# Mutations at the interface between a nanobody and a hydrogenase maturation protease

A binder at this site has to cover a small nonpolar patch on a helix while accommodating the charged side chains around it. Proline, leucine and alanine form the patch, and histidine, arginine, glutamate and lysine line its edges, where any polar group that loses its water needs a new partner. The target is a hydrogenase maturation protease from a Gammaproteobacteria bacterium, and the binder is a nanobody (VHH). All structures and binding effects described here come from computation rather than experiment.

Target sequence: MKRVICLGSYQGNDVVAWRLADALQRGAEQRGDFEVLRCASPAQMLSLCAGTTALIVIDATPDLPPGCVRRVSEAELAGRPDCYPGCSSHGVDLLTALGVARALGDLPTRFAILGLGVGDGEPEQLVRHSLPAVLAELEKI

Starting nanobody: QVQLVESGGGLVQAGGSLRLSCAASGFNSPDAALYWYRQAPGKEREWVAAISMKWGYTEYADSVKGRFTISRDNAKNTVYLQMNSLKPEDTAVYYCYVYDDDDYWGQGTQVTVSA

Computed backbone of the complex, before any changes:
Amino acid sequence: MKRVICLGSYQGNDVVAWRLADALQRGAEQRGDFEVLRCASPAQMLSLCAGTTALIVIDATPDLPPGCVRRVSEAELAGRPDCYPGCSSHGVDLLTALGVARALGDLPTRFAILGLGVGDGEPEQLVRHSLPAVLAELEKI
Amino acid sequence: QVQLVESGGGLVQAGGSLRLSCAASGFNSPDAALYWYRQAPGKEREWVAAISMKWGYTEYADSVKGRFTISRDNAKNTVYLQMNSLKPEDTAVYYCYVYDDDDYWGQGTQVTVSA
């Protein structure tokens, strides 16, 4: 079972990640080969990593064009700038949480972080823009 | 190495139709999503349509929904954009794009819609 964790919030551009989770959940219910979880923080993510064979973490990435999806390395997380207004960056906190999850043996070897470009666009438009790329990454993992 | 080559652009009258092709090489099509973007003079590049190559799942920008259709031929590793009911506002250079560890863009094909 593959797992997708969408880091988001009720506020600002981070809401796009949770709207993407809603769209992915409808696909998961029809396909049955992956599950989707929302979480509000990298600390909460730690309790959600274990017990999976493949894991994707999706996080809002303010330095990407809106709707774009890209794999993000841990080095890129370490160098990622602070979030612009209306978006919450999880970069350093996410890096810390991944280190803890790896030390506990909870991080599967099939693992990726996807940055989701956010901005002033309508959340539903950004979700539709990003969804084909997210599904392709889910197939590759 | 992934390479993308667009073709099928040209000059067409408003209300007309045009079909763009994006021939891809060097990537595994079942594991990719292929996007069409466009850029009009003096404007930012904008998303038009996308398709997941394995499952055929499609999405469209609101500005083209109902007029444009994206499709694929996995045997030829080619993606098509059928553009109907063209408007002068559709005038742009159209690019295909894929992300496969890196960004890959085609060279673009010009579409010009006359009034």
């Amino acid at each position: 079972m593959k797992r997708v964790i969408c880091l988001g919030s009720y506020q600002g551009n981070d809401v796009v990640a949770w709207r993407l989770a809603d769209a992915l959940q409808r696909g998961a219910e029809q396909r049955g080969d992956f599950e989707v979880l929302r979480c509000a923080s990298p600390a909460q993510m730690l309790s959600l990593c274990a017990g999976t064979t493949a894991l994707i973490v999706i996080d809002a990435t303010p330095d990407l064009p809106p709707g774009c999806v890209r794999r993000v390395s841990e080095a890129e997380l370490a160098g990622r700038p602070d979030c612009y207004p209306g978006c919450s960056s999880h970069g350093v906190d996410l890096l810390t949480a991944l280190g803890v999850a790896r030390a506990l043996g909870d991080l599967p070897t099939r693992f990726a972080i996807l940055g989701l470009g956010v901005g002033d666009g309508e959340p539903e438009q950004l979700v539709r823009h990003s969804l084909p790329a997210v599904l392709a990454e889910l197939e590759k993992i | 190495q992934v390479q993308l080559v667009e073709s099928g652009g040209g000059l067409v009258q408003a209300g007309g139709s045009l079909r763009l092709s994006c021939a891809a090489s060097g990537f595994n099509s079942p594991d990719a999503a292929l996007y069409w973007y466009r850029q009009a003079p003096g404007k930012e590049r904008e998303w038009v349509a996308a398709i997941s190559m394995k499952w055929g799942y499609t999405e469209y920008a609101d500005s083209v929904k109902g007029r444009f259709t994206i499709s694929r031929d996995n045997a030829k590793n080619t993606v098509y954009l059928q553009m109907n009911s063209l408007k002068p506002e559709d005038t742009a250079v159209y690019y295909c794009y894929v992300y496969d560890d890196d960004d890959y863009w085609g060279q673009g094909t010009q579409v010009t819609v006359s009034a």

Residues are numbered sequentially along each chain, not by an antibody convention. In the starting model, CDR1, CDR2 and nearby framework residues lie along the target helix from R128 to K140, while CDR3 reaches both target K140 and the strand carrying target R70 and R71. Each mutant is made from, and compared with, the best design so far, called the template.

## Mutant 1: D100E

Binder D100, in CDR3, forms a salt bridge with target K140. Glutamate keeps the charge and adds one methylene group.

The predicted effect is strongly negative. The mutant cannot be placed reliably on the target, so there are no new contacts to explain the loss. In this background, preserving the charge is evidently not enough, and the starting design remains the template.

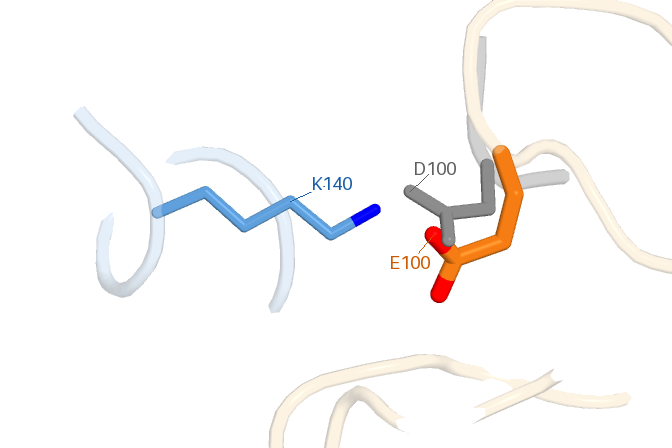
Binder mutation D100E beside target K140, with the old side chain in gray, the new one in orange and the target in blue. The close-ups each come from a single predicted structure, whose polar contacts are dashed; the text follows the consensus of the predictions, so the two can differ.

## Mutant 2: Y35E, Y57E, Y99L, D103N

Three binder tyrosines change together. Y35 in CDR1 rests against target H129 and A133 and hydrogen bonds to their backbone. Y57 in CDR2 covers target L131, P132 and L135, and Y99 in CDR3 lies against target R70 while bonding to the backbone of R71. Binder D103 has no consistent partner.

This mutant comes out far behind in the prediction, with no well-defined binding mode. Losing three rings and bringing carboxylates toward a nonpolar patch are both plausible costs, but their shares cannot be separated.

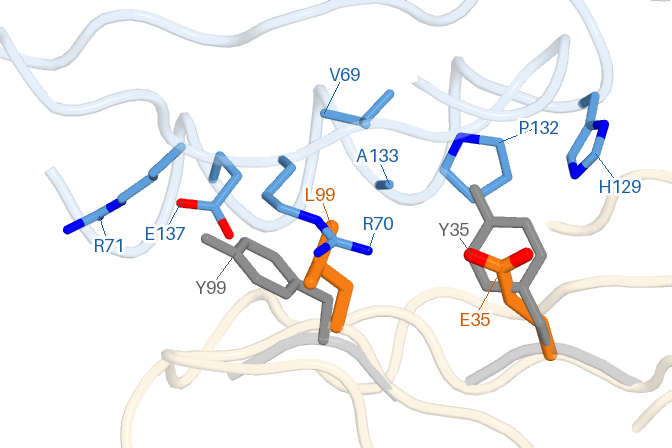
Binder mutations Y99L and Y35E with target R70, R71, H129, P132 and A133.

## Mutant 3: Y35F, Y57L, Y99F, D101T

Phenylalanine keeps the rings of binder Y35 and Y99 but removes their hydroxyls, from residues that hydrogen bond to the target backbone. Y57L keeps a nonpolar group over target L131, P132 and L135, and D101T alters a CDR3 residue that only grazes target R71.

Predicted affinity falls sharply, and no dependable complex emerges. The result suggests that hydrophobic bulk cannot stand in for all three tyrosines, perhaps because a hydroxyl is needed, although no single mutation can be blamed.

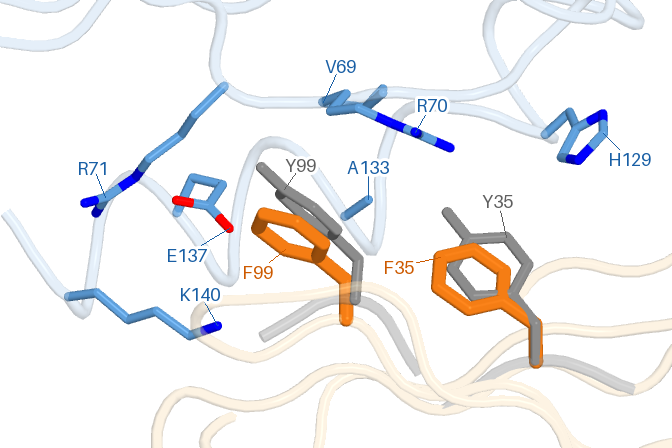
Binder mutations Y99F and Y35F with target R70, R71, H129 and A133.

## Mutant 4: Y99N

Binder Y99 alone is replaced, exchanging the ring that meets target R70 and R71 for a short amide.

The mutation is predicted to destabilize the complex severely, leaving the nanobody's position uncertain. Asparagine can form hydrogen bonds, but it probably lacks the reach and flat surface to engage the target strand as tyrosine does. The template is still the starting design.

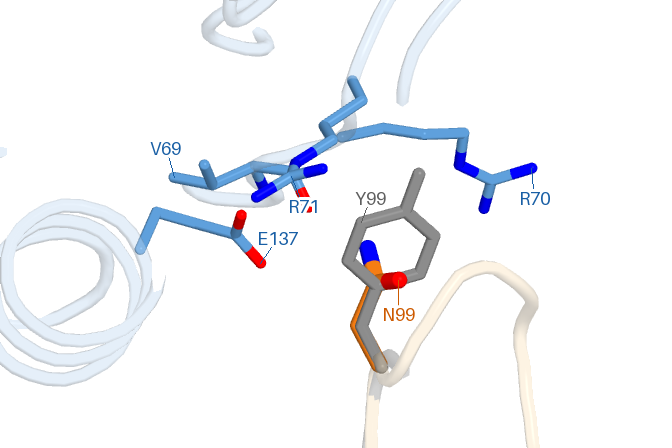
Binder mutation Y99N with target V69, R70, R71 and E137.

## Mutant 5: D31K

Binder D31, in CDR1, sits against target K140 at the end of the helix. Lysine reverses its charge and lengthens the side chain.

Predicted affinity rises. Binder K31 touches target E139 as well as K140, and binder D100 gains a backbone hydrogen bond to target K140. The longer chain probably covers more of the helix end, and a positive charge may suit the neighborhood of target E139 better than a negative one, although K31 forms no salt bridge in the model. D31K is carried forward into the template.

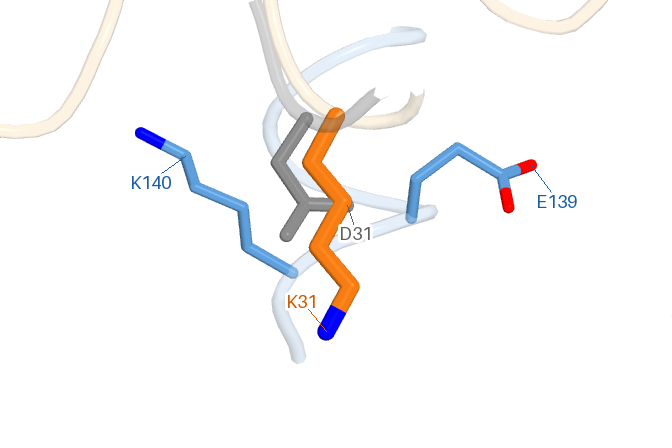
Binder mutation D31K with target E139 and K140.

## Mutant 6: S52V, K54R, Y57H, D100E

In CDR2, binder S52 touches target P132, K54 lies against target E139 and pairs with its charge, and Y57 covers target L131 and L135. In CDR3, D100 holds target K140 through a salt bridge and a backbone hydrogen bond.

The combination comes out ahead in the prediction, and all four mutations join the template. Binder V52 reaches target L135 in addition to P132, and H57 still covers both leucines. R54 and E100 retain the salt bridges but not the accompanying contacts. Binder Y99 also shifts: it leaves target V69, A133 and E137, its partners in the D31K template, returns to target R70 and R71, and adds a backbone hydrogen bond to target K140.

Better coverage of the nonpolar patch by valine is one plausible contribution, but no mutant isolates it. D100E, so costly alone in the starting design, is tolerated here, which suggests that its effect depends on the surrounding sequence.

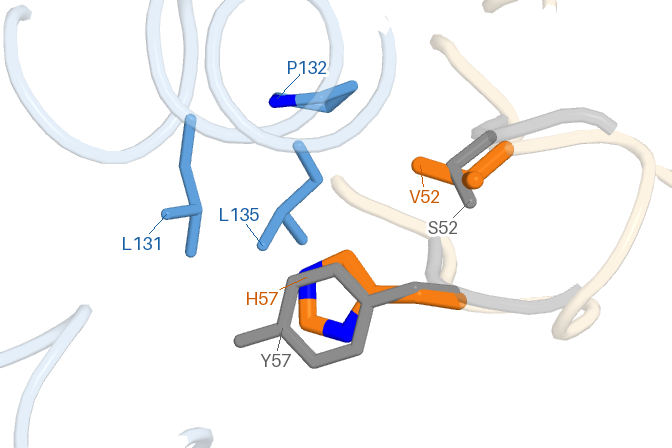
Binder mutations Y57H and S52V with target L131, P132 and L135.

## Mutant 7: V52I, E59N, Y99V, D103A

Binder V52, over target P132 and L135, grows by one carbon, while E59, a CDR2 residue lying along target R128 and P132, becomes shorter and neutral. Y99 gives up its ring beside target R70, and D103, which in this template forms a salt bridge with that arginine, loses its charge.

The predicted effect is large and negative, and the model settles on no clear arrangement. Removing two partners of target R70 at once is a possible cause, though the CDR2 mutations may also contribute.

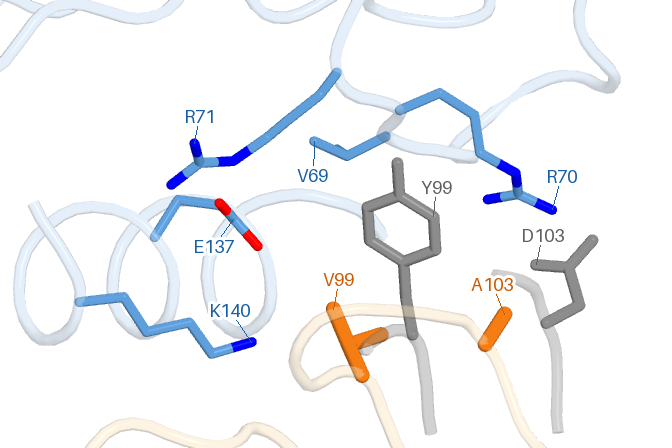
Binder mutations Y99V and D103A with target V69, R70, R71, E137 and K140.

## Mutant 8: N28T, A32S, M53V, Y99R

Binder N28 in CDR1 and M53 in CDR2 make no lasting contact, and A32 only brushes target A136 and K140. Binder Y99 engages target R70, R71 and K140.

The mutant comes out behind in the prediction and is set aside. T28, S32 and V53 behave much like the residues they replace. Binder R99 keeps the backbone hydrogen bond to target K140 but loses the strand contacts, and the salbridge-forming binder E100 no longer pairs with target K140. An arginine may be repelled by target R70 and R71, although the other mutations cannot be excluded as causes.

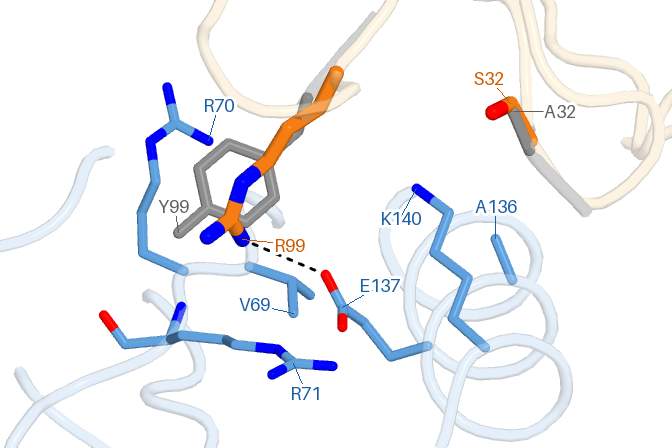
Binder mutations Y99R and A32S with target R70, R71, A136 and K140.

## Mutant 9: Y35A

Binder Y35 lies against target H129, P132 and A133 and hydrogen bonds to the helix backbone. Alanine cuts it back to a methyl group.

Predicted affinity falls steeply, and no trustworthy interface remains. This single mutation marks Y35 as a likely anchor, though it does not distinguish the ring's contribution from the hydroxyl's.

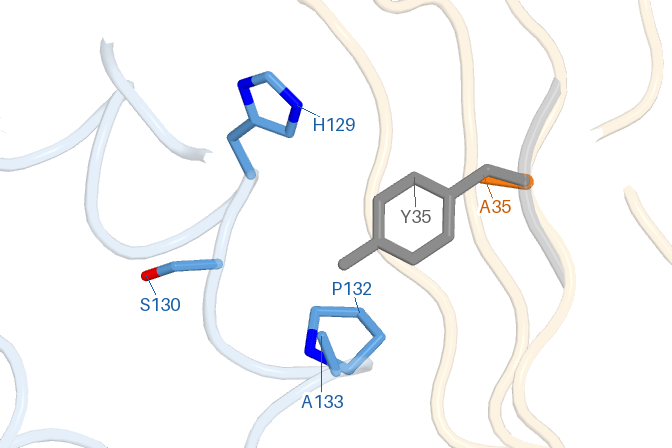
Binder mutation Y35A with target H129, S130, P132 and A133.

## Mutant 10: A50F

Binder A50, at the start of CDR2, presses its methyl group against target P132. Phenylalanine offers a much larger nonpolar surface.

The mutation is predicted to destabilize the complex greatly, and the binding mode becomes undefined. There is probably no room for a ring here, so it would push the helix away from the neighboring binder residues.

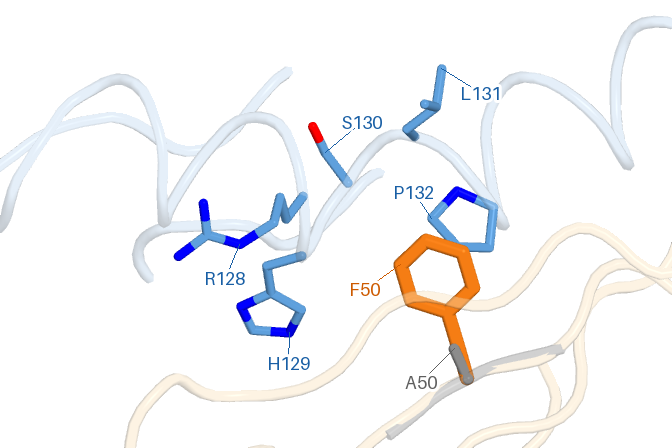
Binder mutation A50F with the target helix from R128 to P132.

## Mutant 11: A32W, V52F, Y99Q, D103E

Large aromatics replace binder A32, near target A136 and K140, and V52, on target P132 and L135. Both Y99, which lies against target R70, and D103, which pairs with its charge, change as well.

In the prediction this mutant comes out far behind, without a reliable placement. Crowding along the helix and loss of the Y99 ring are both reasonable explanations.

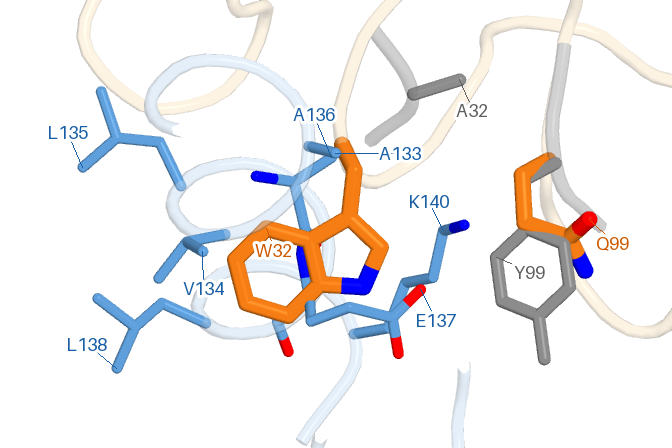
Binder mutations Y99Q and A32W with target A133, L135, A136, E137 and K140.

## Mutant 12: K31R, Y35F, H57N, E59L

Binder position 31 stays positive beside target E139 and K140, while Y35 loses its hydroxyl near target H129 and A133. H57, over target L131 and L135, becomes a smaller amide, and E59, along target R128 and P132, becomes nonpolar.

The predicted effect is strongly negative, and new contacts cannot be assigned. As in mutant 3, the result fits a role for the Y35 hydroxyl, but neither mutant tests Y35F alone.

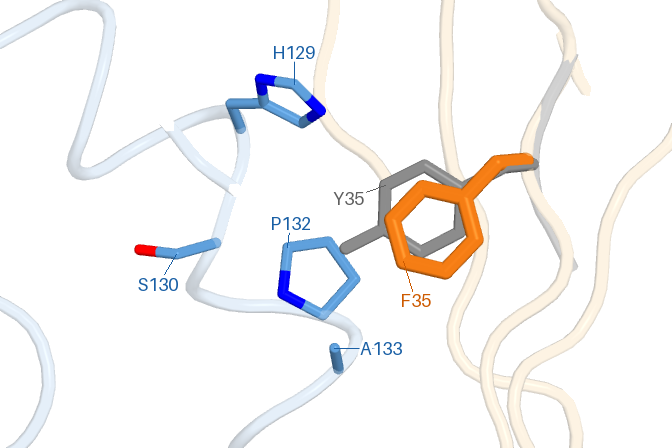
Binder mutation Y35F with target H129, S130, P132 and A133.

## Mutant 13: Y35T

Threonine replaces binder Y35 opposite target H129, P132 and A133, providing a hydroxyl on a short, branched side chain.

Predicted affinity falls by a wide margin, and the model finds no convincing fit. The hydroxyl probably sits too near the binder's own backbone to reach the helix, and threonine, like alanine, would leave the ring's space unfilled.

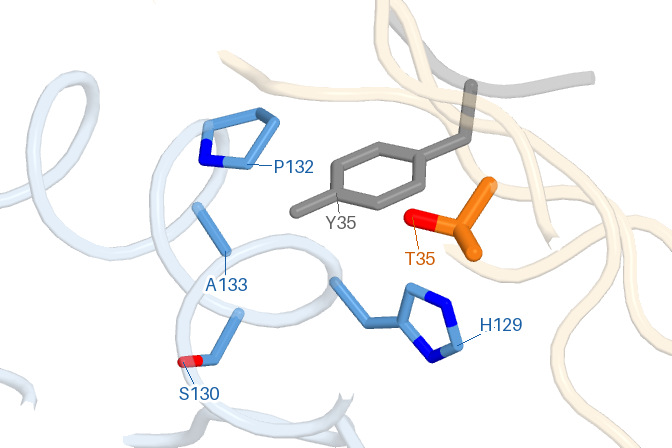
Binder mutation Y35T with target H129, S130, P132 and A133.

## Mutant 14: D101E

Binder D101, in CDR3, has no persistent target contact in the template. Glutamate lengthens it without changing its charge.

Predicted affinity is essentially unchanged. E101 also finds no partner, which probably explains why the extra length matters little. The template keeps D101.

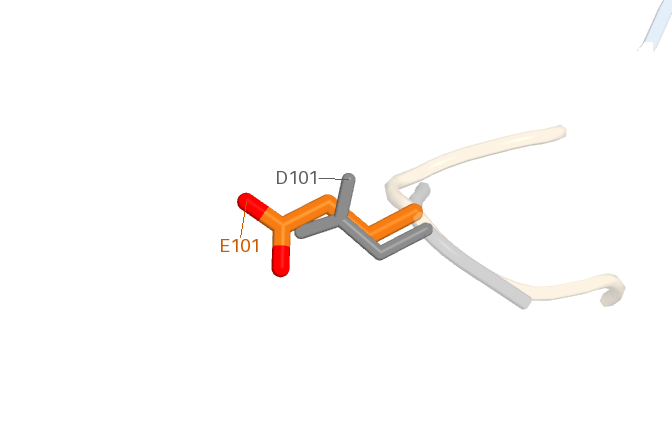
Binder mutation D101E, with no target residue near enough to be drawn.

## Mutant 15: K31I, V52P, E59Q, Y99M

Binder K31, beside target E139 and K140, and E59, beside target R128 and P132, both lose their charges. Proline replaces V52 over target P132 and L135, and methionine replaces Y99 at the target strand.

Together these mutations are predicted to destabilize the complex heavily, with no clear bound orientation. Proline may distort CDR2, and methionine offers neither ring nor hydroxyl, but the individual effects are unresolved.

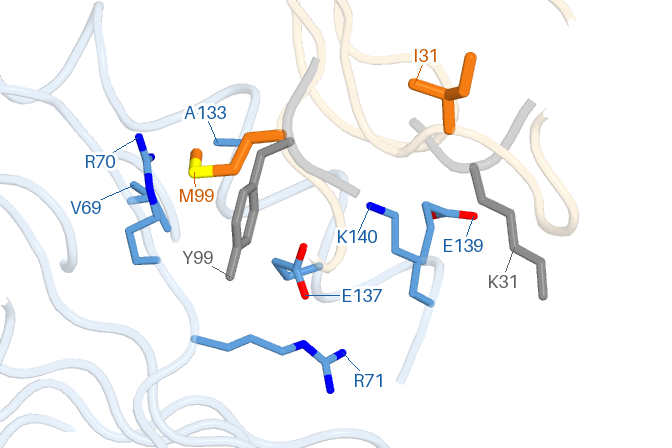
Binder mutations Y99M and K31I with target R70, R71, E139 and K140.

## Mutant 16: E59A

Alanine removes most of binder E59, the side chain running along target R128 and P132.

The mutant comes out far behind in the prediction and cannot be positioned with confidence. Although E59 forms no salt bridge in the template, its length probably closes one edge of the interface, and its charge may complement target R128. The mutation is not kept.

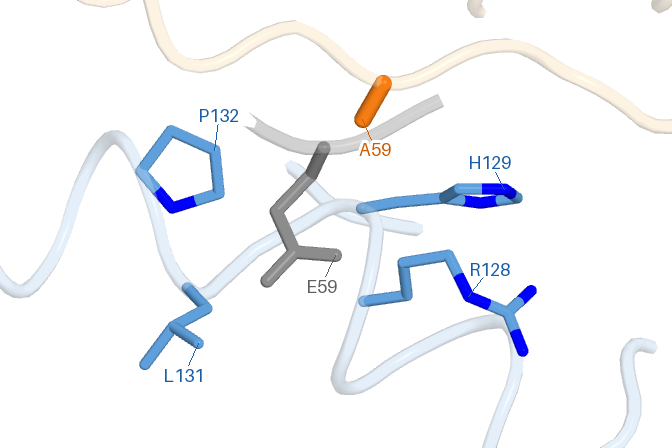
Binder mutation E59A with target R128, H129, L131 and P132.

## The resulting design: D31K, S52V, K54R, Y57H, D100E

The best design overall is mutant 6, which includes D31K from mutant 5. It comes out far ahead of the starting nanobody in the prediction, and its interface is modelled with confidence.

Final nanobody: QVQLVESGGGLVQAGGSLRLSCAASGFNSPKAALYWYRQAPGKEREWVAAIVMRWGHTEYADSVKGRFTISRDNAKNTVYLQMNSLKPEDTAVYYCYVYEDDDYWGQGTQVTVSA

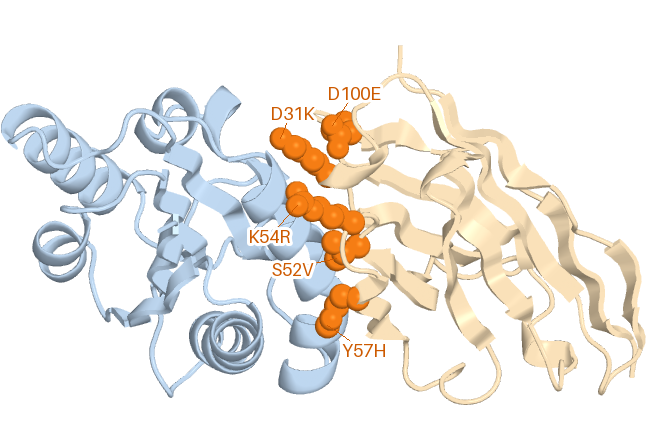
The whole final complex, with the target in pale blue, the binder in pale orange and the side chains that differ from the start as orange spheres.

The predictions favor tyrosine at binder position 35, against target H129, P132 and A133, and at position 99, against target R70 and R71. Each combines packing with hydrogen bonding to the target backbone. Around target P132 they favor a small residue at binder position 50 and the long glutamate at 59. Valine at 52 and histidine at 57 fit the nonpolar patch, although they are supported only as part of a group.

At the rim, the favored design sets binder K31 and R54 near target E139, binder E100 against target K140, and binder D103 against target R70. Binder Y37, W47, W55, D62 and Y97 also make contacts, but their importance is untested. The predictions argue against shortening Y35, Y99 or E59, placing a bulky ring at position 50, or assuming that a conservative exchange at position 100 behaves alike in every background.